# Side-chain changes in a minibinder against a Corallococcus DUF3486 family protein

The target was a DUF3486 family protein from Corallococcus, with the sequence: MTASSNERGRGRFRAIVEQTIQLARAMDEEYERLYPSTGGLLTASDLVRREVDALTGVRPRPAEQAFNQHLQVLDAADLVALVTLHYVGRDFQETDKPEKVLQRQRIGMKSSRAAEDAREKLSERSRLDGLLVQGLRKARSIGLDIEALPLTK

The starting design was a 94-residue minibinder: SAEEKRREFLEAIEYVFRFAKEQFKKATTAEEFRHVRRGVKRLIRMLLKSPEFREELKRLYGIDVGEDDEDPFDGLDDDSLVNMAIDVVEAMLA

Here is the predicted structure of the unmutated complex.
């Protein structure tokens, strides 16, 4: 991959978001490879075997490990901002105002365990990559400067 | 029969939730808890596709969720989440 002229304006938090998207996508692809979904041929015994295997976690998951390591090096403000942005993707309308997003960020920062709560949310969120992509799209439509999000308290 | 197949799947699902309950007891790190919780939530999302599951969930817990909700149970701890799922599945078997 070669850099384009558009990458010159790329912000610090935007880079974190894009890395999170890439690692979440890899984690989900890894999970599907290890525990493929099957359609109407699934028996009750097959369901038990698949779900029990998934719950025990004995198979190596290096993509999940990489995702978790990425989250471990982020501070609370960046972690809460990732959670906020994924809520923008999931729950917000293109007509919502940036102030609504900033208020969500302030709420997340109030927790005495803000970083830990955010890591838990991000690690458990299905299709986090898609939600963050939609969050970036909607933030642009709303007129939110996402670089300001981690600075909001 | 269709009813026998339905009961077999519901019993299998209840078994998996009870297995998850045991896995929560064995977990010792935050990552281990998150791993089990991810699996439980995945199974609940599958069940949310069933109108019967959604009806019983509303009846027992007053929770009204859509079939495509990704994570409607924000804020429930591990015991509450898995016990809720077991309660609803048992009601569907009754």
């Amino acid at each position: 991959m070669t850099a384009s002229s558009n990458e010159r304006g790329r912000g610090r938090f935007r880079a974190i978001v894009e890395q999170t998207i890439q690692l979440a996508r890899a984690m989900d692809e890894e999970y599907e490879r290890l525990y493929p979904s099957t359609g109407g041929l699934l028996t009750a015994s097959d369901l038990v075997r698949r779900e029990v295997d998934a719950l025990t976690g004995v198979r190596p998951r290096p993509a999940e490990q990489a995702f978790n390591q990425h989250l471990q090096v982020l501070d609370a403000a960046d972690l809460v901002a990732l959670v906020t942005l994924h809520y923008v993707g999931r729950d917000f309308q293109e007509t919502d105002k940036p102030e609504k997003v900033l208020q969500r960020q302030r709420i997340g920062m109030k927790s005495s365990r803000a970083a830990e709560d955010a890591r838990e949310k991000l690690s458990e969120r299905s299709r986090l990559d898609g939600l963050l992509v939609q969050g970036l799209r909607k933030a642009r439509s709303i007129g939110l400067d996402i670089e300001a999000l981690p600075l909001t308290k | 029969s269709a009813e026998e197949k339905r009961r077999e799947f519901l019993e299998a699902i209840e078994y998996v939730f009870r297995f998850a309950k045991e896995q929560f007891k064995k977990a010792t790190t935050a990552e281990e808890f998150r791993h089990v919780r991810r699996g439980v939530k995945r199974l609940i999302r599958m069940l949310l596709k069933s109108p019967e599951f959604r009806e019983e969930l509303k009846r027992l817990y007053g929770i009204d969720v859509g079939e495509d909700d990704e994570d409607p149970f924000d804020g429930l701890d591990d015991d509450s989440l898995v016990n809720m799922a077991i309660d609803v599945v048992e009601a569907m078997l009754a």

In the starting model, binder helix 1 lay along a largely nonpolar stretch of the target that included Ala44, Leu47, Val48, Val52 and Leu55. Helix 2 presented basic side chains to target Glu51, Glu64 and Glu124, while an acidic binder loop faced target Lys121, Arg125 and Arg127. All structures and outcomes described here were predicted computationally, and none was measured. Each step changed the best binder found up to that point, termed the baseline.

## 1. Ile13Phe + Lys25Glu

Introduced into the binder, Ile13Phe + Lys25Glu improved the predicted affinity. Position 13 in helix 1 rested against target Leu47 both before and after, whereas position 25 had no lasting partner on the target. Binder Arg42 gained a contact with target Ser37. An aromatic ring may cover a leucine more fully, but neither change was tested alone. Both entered the baseline.

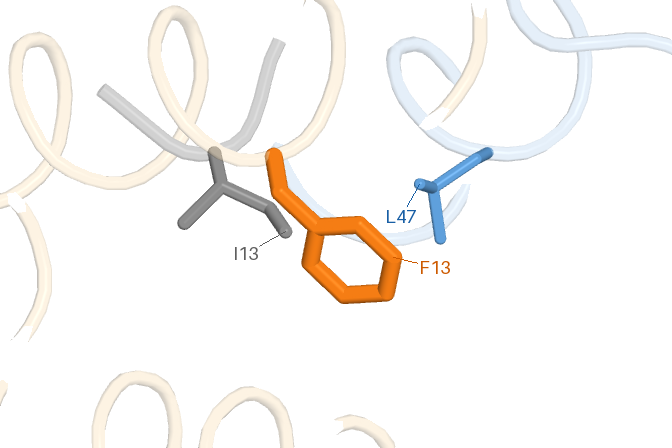
Ile13Phe beside target Leu47, with the old side chain in gray, the new one in orange and the target residue in blue. Here and below, any dashes link polar atoms that lie close in one sampled model; a bond that most other predictions lack is treated as absent in the text.

## 2. Phe13Ile + Leu48Lys + Tyr61Phe

Phe13Ile + Leu48Lys + Tyr61Phe left the design a roughly equal binder in the prediction. The restored isoleucine still met target Leu47, although binder Arg42 lost target Ser37. Positions 48 and 61, in binder helices 2 and 3, stayed off the interface. Either large hydrophobic residue therefore seemed acceptable at position 13, which cautions against crediting step 1 to phenylalanine alone. The baseline was kept.

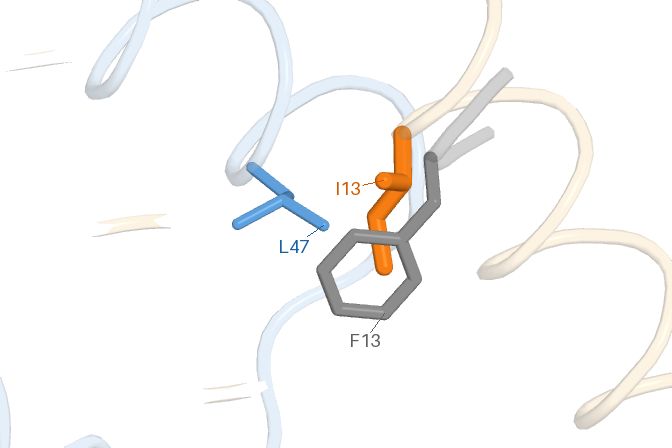
Phe13Ile beside target Leu47.

## 3. Phe33Lys + Met46Glu + Leu48Lys

Following Phe33Lys + Met46Glu + Leu48Lys, the complex showed improved predicted binding. All three changes replaced hydrophobic residues of helix 2 with charged ones. Only Met46 had touched the target, at Leu47 and Glu51, and the glutamate gave up those contacts. Elsewhere, binder Glu31 gained a hydrogen bond to target Asn68, and binder Arg34 a salt bridge to target Glu116, while binder Arg38 and Arg42 lost contact with target Tyr31 and Tyr35, respectively. The helix may have settled in a way that favored its N-terminal polar contacts, though no single change could be credited. All three were carried forward.

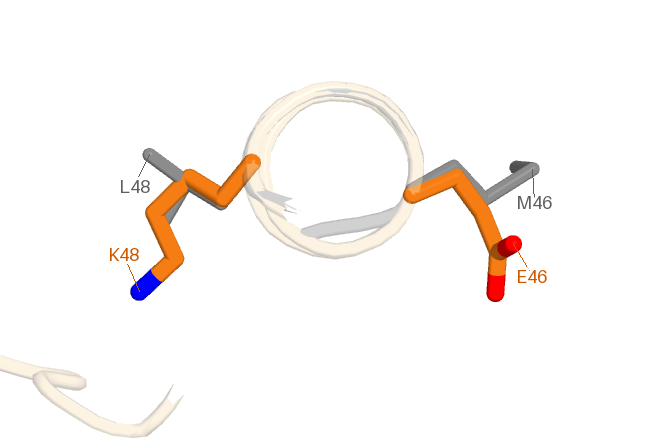
Met46Glu and Leu48Lys, with the old binder laid onto the new pose and no target residue near enough to draw.

## 4. Phe17Leu + Thr28Lys + Ser80Ala

Against the baseline, Phe17Leu + Thr28Lys + Ser80Ala was predicted to be about equivalent. These positions, in helix 1, the following loop and helix 4, made no persistent target contact in either form, which probably explained their tolerance. Binder Arg45 lost its hydrogen bond to the backbone of target Glu124 at no evident cost. The changes were not retained.

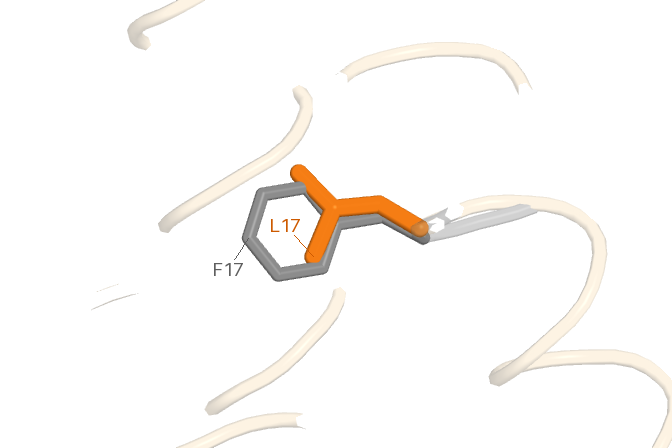
Phe17Leu, with no target residue near enough to draw.

## 5. Arg34Asn + His35Ser

Arg34Asn + His35Ser gave a severely compromised predicted affinity. In helix 2, Arg34 had paired with target Glu116 and lain against Arg119, Glu120 and Ser123. Binder His35 had hydrogen-bonded to target Glu64 and the Ala54 backbone while contacting Gly57 and Arg61. Both replacements only grazed the target, suggesting that polarity without reach was insufficient here. The baseline stood.

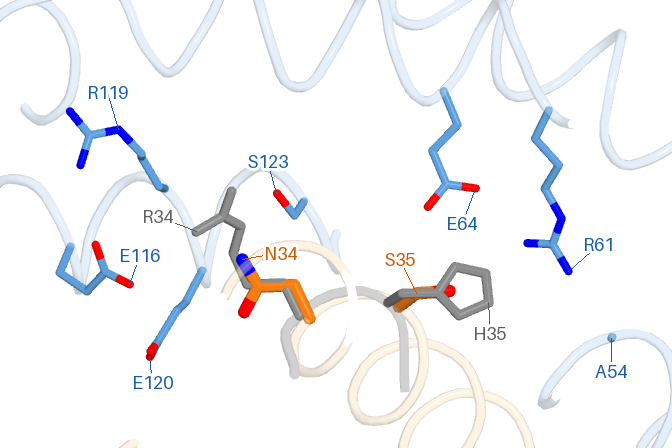
His35Ser and Arg34Asn with target Ala54, Arg61, Glu64, Glu116, Arg119, Glu120 and Ser123.

## 6. Phe19Tyr + Arg42Leu + Glu70Asp

Phe19Tyr + Arg42Leu + Glu70Asp made the design a much weaker binder in the model. Tyr19 kept the helix 1 contacts with target Val52, Leu55 and Thr56, and Asp70 in the loop gained a salt bridge to target Arg125. In helix 2, Leu42 still touched target Tyr31 but could neither hydrogen-bond to it nor pair with target Glu51. That loss was a plausible cause, although a cost from the new tyrosine hydroxyl could not be excluded. The variant was dropped.

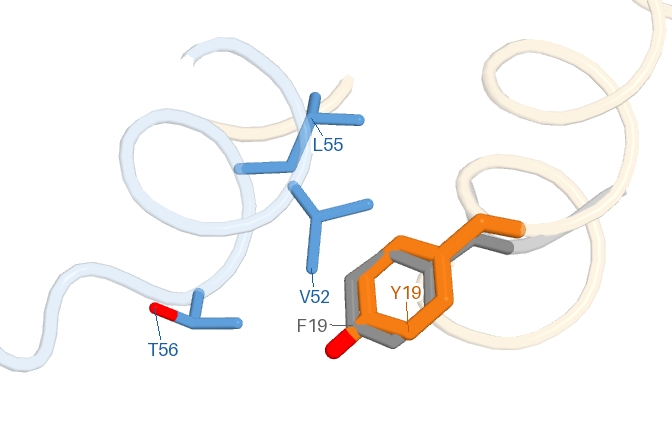
Phe19Tyr with target Val52, Leu55 and Thr56.

## 7. Asp78Asn + Ser80Ala

Following Asp78Asn + Ser80Ala, computed binding was essentially unchanged. Asp78 in helix 4 had sat near the like-charged target Glu120. The neutral asparagine hardly reached that residue, and binder position 80 remained out of contact. Any repulsion relieved was presumably minor, and the baseline was kept.

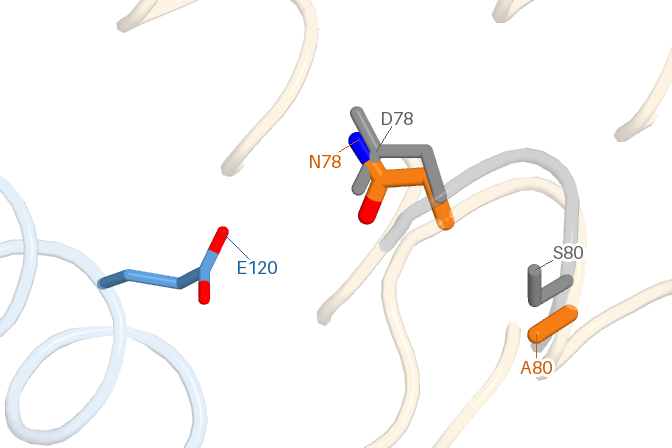
Asp78Asn and Ser80Ala with target Glu120.

## 8. Arg37Asn + Arg42Trp + Leu43Tyr

Relative to the baseline, Arg37Asn + Arg42Trp + Leu43Tyr was predicted to be far weaker. In helix 2, Arg37 had formed salt bridges with target Glu120 and Glu124, while binder Arg42 and Leu43 both met target Glu51. The variant could not be placed reliably, so its contacts were unknown. Removing two positive charges and adding two bulky rings probably suited this acidic surface poorly. None of the changes was kept.

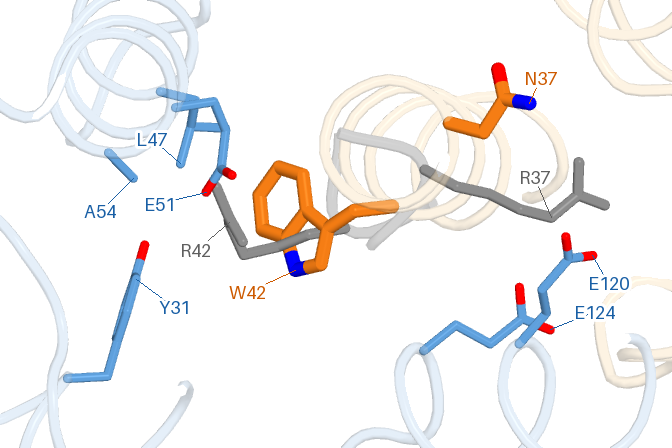
Arg42Trp and Arg37Asn with target Tyr31, Leu47, Glu51, Ala54, Glu120 and Glu124.

## 9. Glu8Trp + Gln23Met

Introduced together, Glu8Trp + Gln23Met sharply lowered the expected affinity. Both helix 1 positions were peripheral before and after, the first brushing target Ala44 and the second target Leu55 and Thr56. Binder Arg34 lost its contact with target Ser123, but the contacts did not explain so large a decline. The baseline remained.

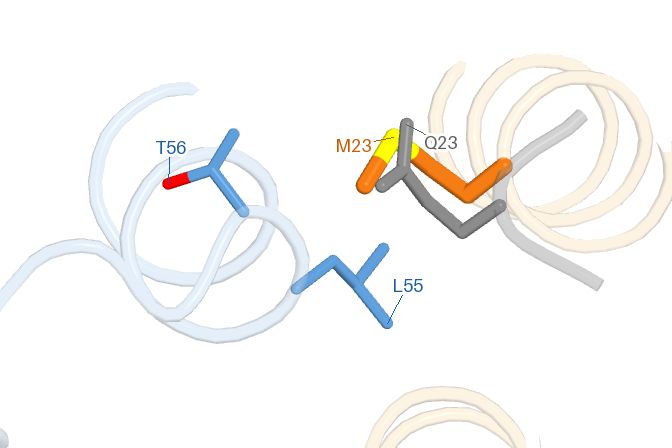
Gln23Met with target Leu55 and Thr56.

## 10. Phe9Leu + Gln23Lys

Phe9Leu + Gln23Lys left a binder predicted to be much weaker. In helix 1, Phe9 had covered target Thr43, Ala44 and Leu47, which the smaller leucine only skimmed. Lys23 stayed marginal. Binder Arg34 lost its salt bridge to target Glu116, although the acidic loop gained bonds to target Arg90. Loss of the ring may have mattered, but position 23 had also changed in step 9 and could have contributed both times. The pair was discarded.

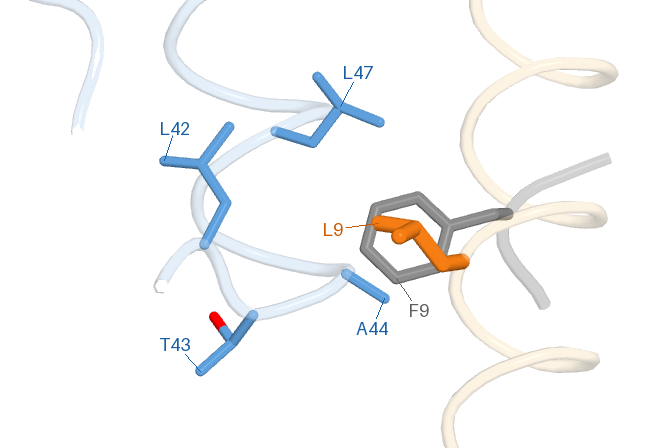
Phe9Leu with target Leu42, Thr43, Ala44 and Leu47.

## 11. Arg34Leu + Arg38His + Arg45Lys

After Arg34Leu + Arg38His + Arg45Lys, the modelled complex showed greatly impaired binding. Along helix 2, Leu34 held no stable target contact. His38 touched target Ser123, whereas the arginine had paired with target Glu64 and contacted Met27 and Glu124. Binder Lys45 hydrogen-bonded to target Ser126 instead of the Glu124 backbone. The loss of two salt bridges offered the simplest interpretation, and the baseline was retained.

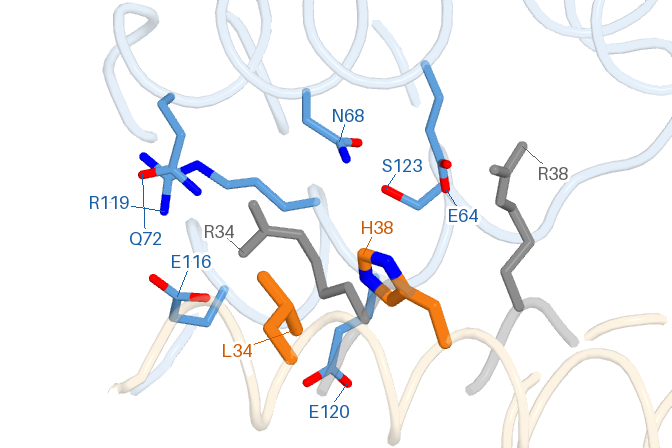
Arg38His and Arg34Leu with target Glu64, Asn68, Gln72, Glu116, Arg119, Glu120 and Ser123.

## 12. Ala20Trp + Arg34Asn + Asp74Asn

Compared with the baseline, Ala20Trp + Arg34Asn + Asp74Asn was far weaker by prediction. Ala20 in helix 1 had rested on target Leu55, while binder Arg34 and Asp74 had paired with target Glu116 and Lys121, respectively. No trustworthy arrangement emerged for the new complex. Crowding by tryptophan and the removal of two charge pairs were thus possible causes that could not be separated. The variant was set aside.

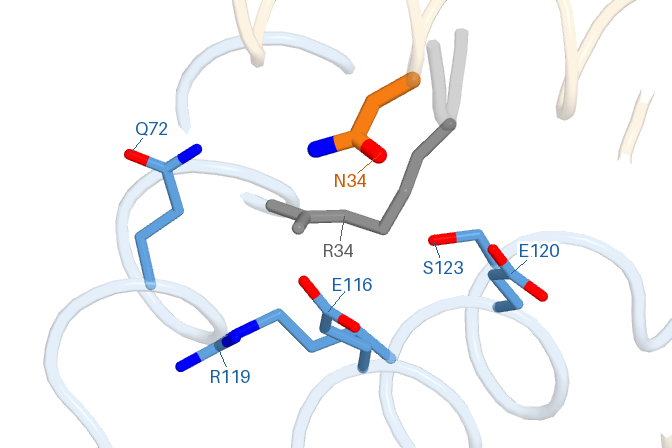
Arg34Asn with target Gln72, Glu116, Arg119, Glu120 and Ser123.

## 13. Ala20Ser + Arg42Tyr

Ala20Ser + Arg42Tyr gave a greatly reduced computed affinity. The polar Ser20 scarcely met target Leu55. Binder Tyr42 lay against target Tyr31 and hydrogen-bonded to Asp28, but the salt bridge to target Glu51 was gone, as were the contacts of binder Arg45. With steps 6 and 8, this suggested that position 42 needed its charge, although it was never changed alone. The baseline stood.

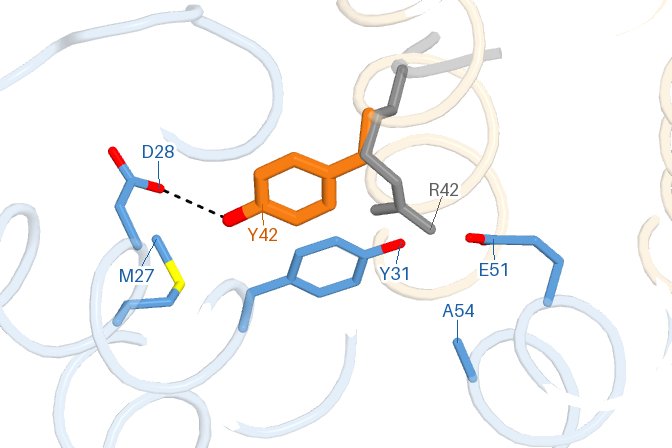
Arg42Tyr with target Met27, Asp28, Tyr31, Glu51 and Ala54.

## 14. Glu31Asp + Arg45Tyr

Glu31Asp + Arg45Tyr left the design a far weaker predicted binder. Asp31, one methylene shorter than glutamate, no longer hydrogen-bonded to target Asn68, and Tyr45 lost the arginine's contacts with target Glu124 and Ser126. Between them in helix 2, Arg34 and Arg37 ceased to pack against target Glu120. Loosening at two separate points may have unsettled the helix on the target. Neither change was kept.

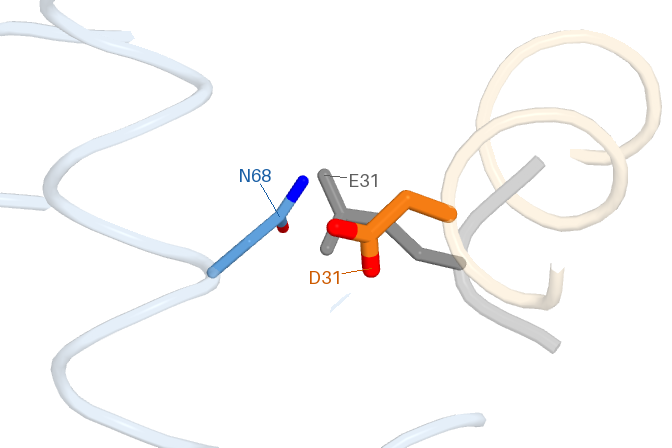
Glu31Asp with target Asn68.

## 15. Phe13Ala + Pro51Lys + Asp79Leu

Following Phe13Ala + Pro51Lys + Asp79Leu, predicted binding was severely impaired. Ala13 hardly reached target Leu47, and binder Phe9 lost target Thr43 and Ala44. Positions 51 and 79, in binder helices 3 and 4, lay outside the interface, though effects on the fold remained possible. Since isoleucine had been tolerated at position 13, hydrophobic bulk seemed more relevant than aromaticity. The baseline was unchanged.

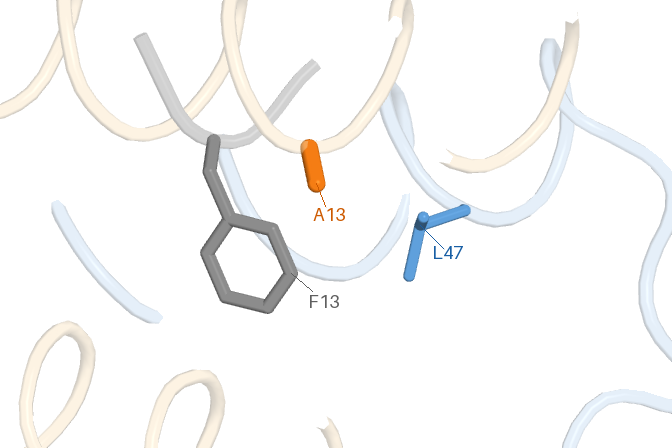
Phe13Ala beside target Leu47.

## 16. Val16Ala + Phe19Leu + Ala30Lys

Against the baseline, Val16Ala + Phe19Leu + Ala30Lys was computed to be much weaker. In helix 1, Ala16 lost the valine's close fit against target Val48 and Glu51, and Leu19 kept target Val52 and Thr56 but lost Leu55. Neighboring contacts were rearranged, with binder Phe9 and Ala12 losing partners and Phe13 and Tyr15 gaining them. Lys30 in helix 2 placed a positive charge near target Arg113. Thinner packing and repulsion could both have contributed, and the changes were not adopted.

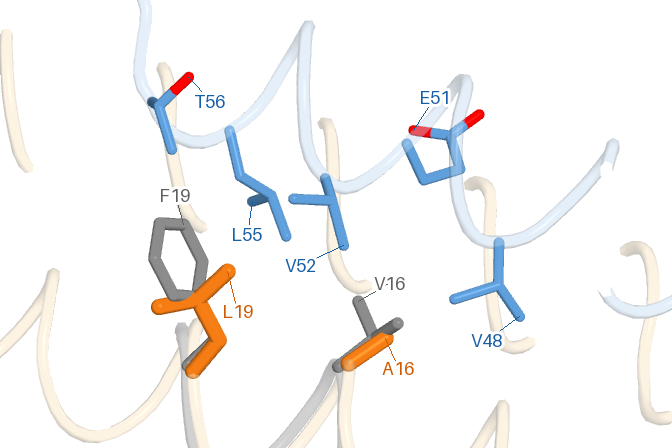
Phe19Leu and Val16Ala with target Val48, Glu51, Val52, Leu55 and Thr56.

## The resulting design and the preferences of the target

The best design arose in step 3 and carried Ile13Phe + Lys25Glu + Phe33Lys + Met46Glu + Leu48Lys. It was predicted to bind far better than the starting design, with a confidently modelled interface.

Its sequence was: SAEEKRREFLEAFEYVFRFAKEQFEKATTAEEKRHVRRGVKRLIRELKKSPEFREELKRLYGIDVGEDDEDPFDGLDDDSLVNMAIDVVEAMLA

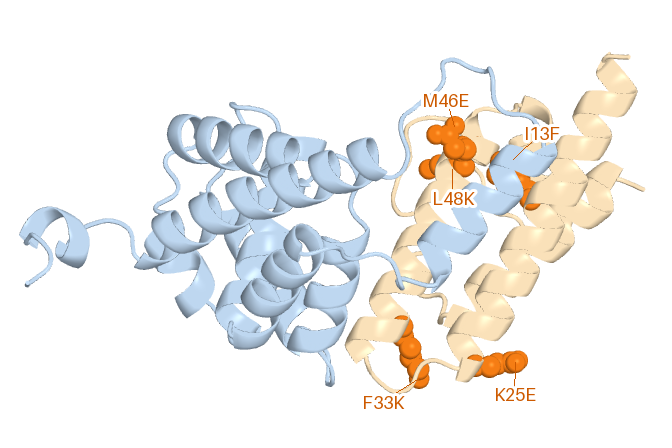
The final complex, with the target in pale blue, the binder in pale orange and the side chains that differ from the start as orange spheres.

Because the changes came in groups, preferences at individual positions remained inferences. On binder helix 1, the predictions favored a continuous hydrophobic face: Phe9 and a bulky residue at position 13 over target Leu47, Val16 against target Val48, and Phe19 and a small Ala20 at target Leu55.

On helix 2 they favored long basic side chains, with binder Arg34, Arg38 and Arg42 reaching target Glu116, Glu64 and Glu51, respectively, and binder Arg37 pairing with target Glu120 and Glu124. Binder Glu31, His35 and Arg45 supplied hydrogen bonds. Binder Lys41, Asp71 and Asp74 added salt bridges, although the first two were never varied.

Charged residues were accommodated at binder positions 25, 33, 46 and 48, which lay off the final interface. The predictions disfavored variants that shrank the helix 1 face, shortened the polar side chains of helix 2, exchanged its arginines for neutral residues or replaced Gln23 at the binder's rim.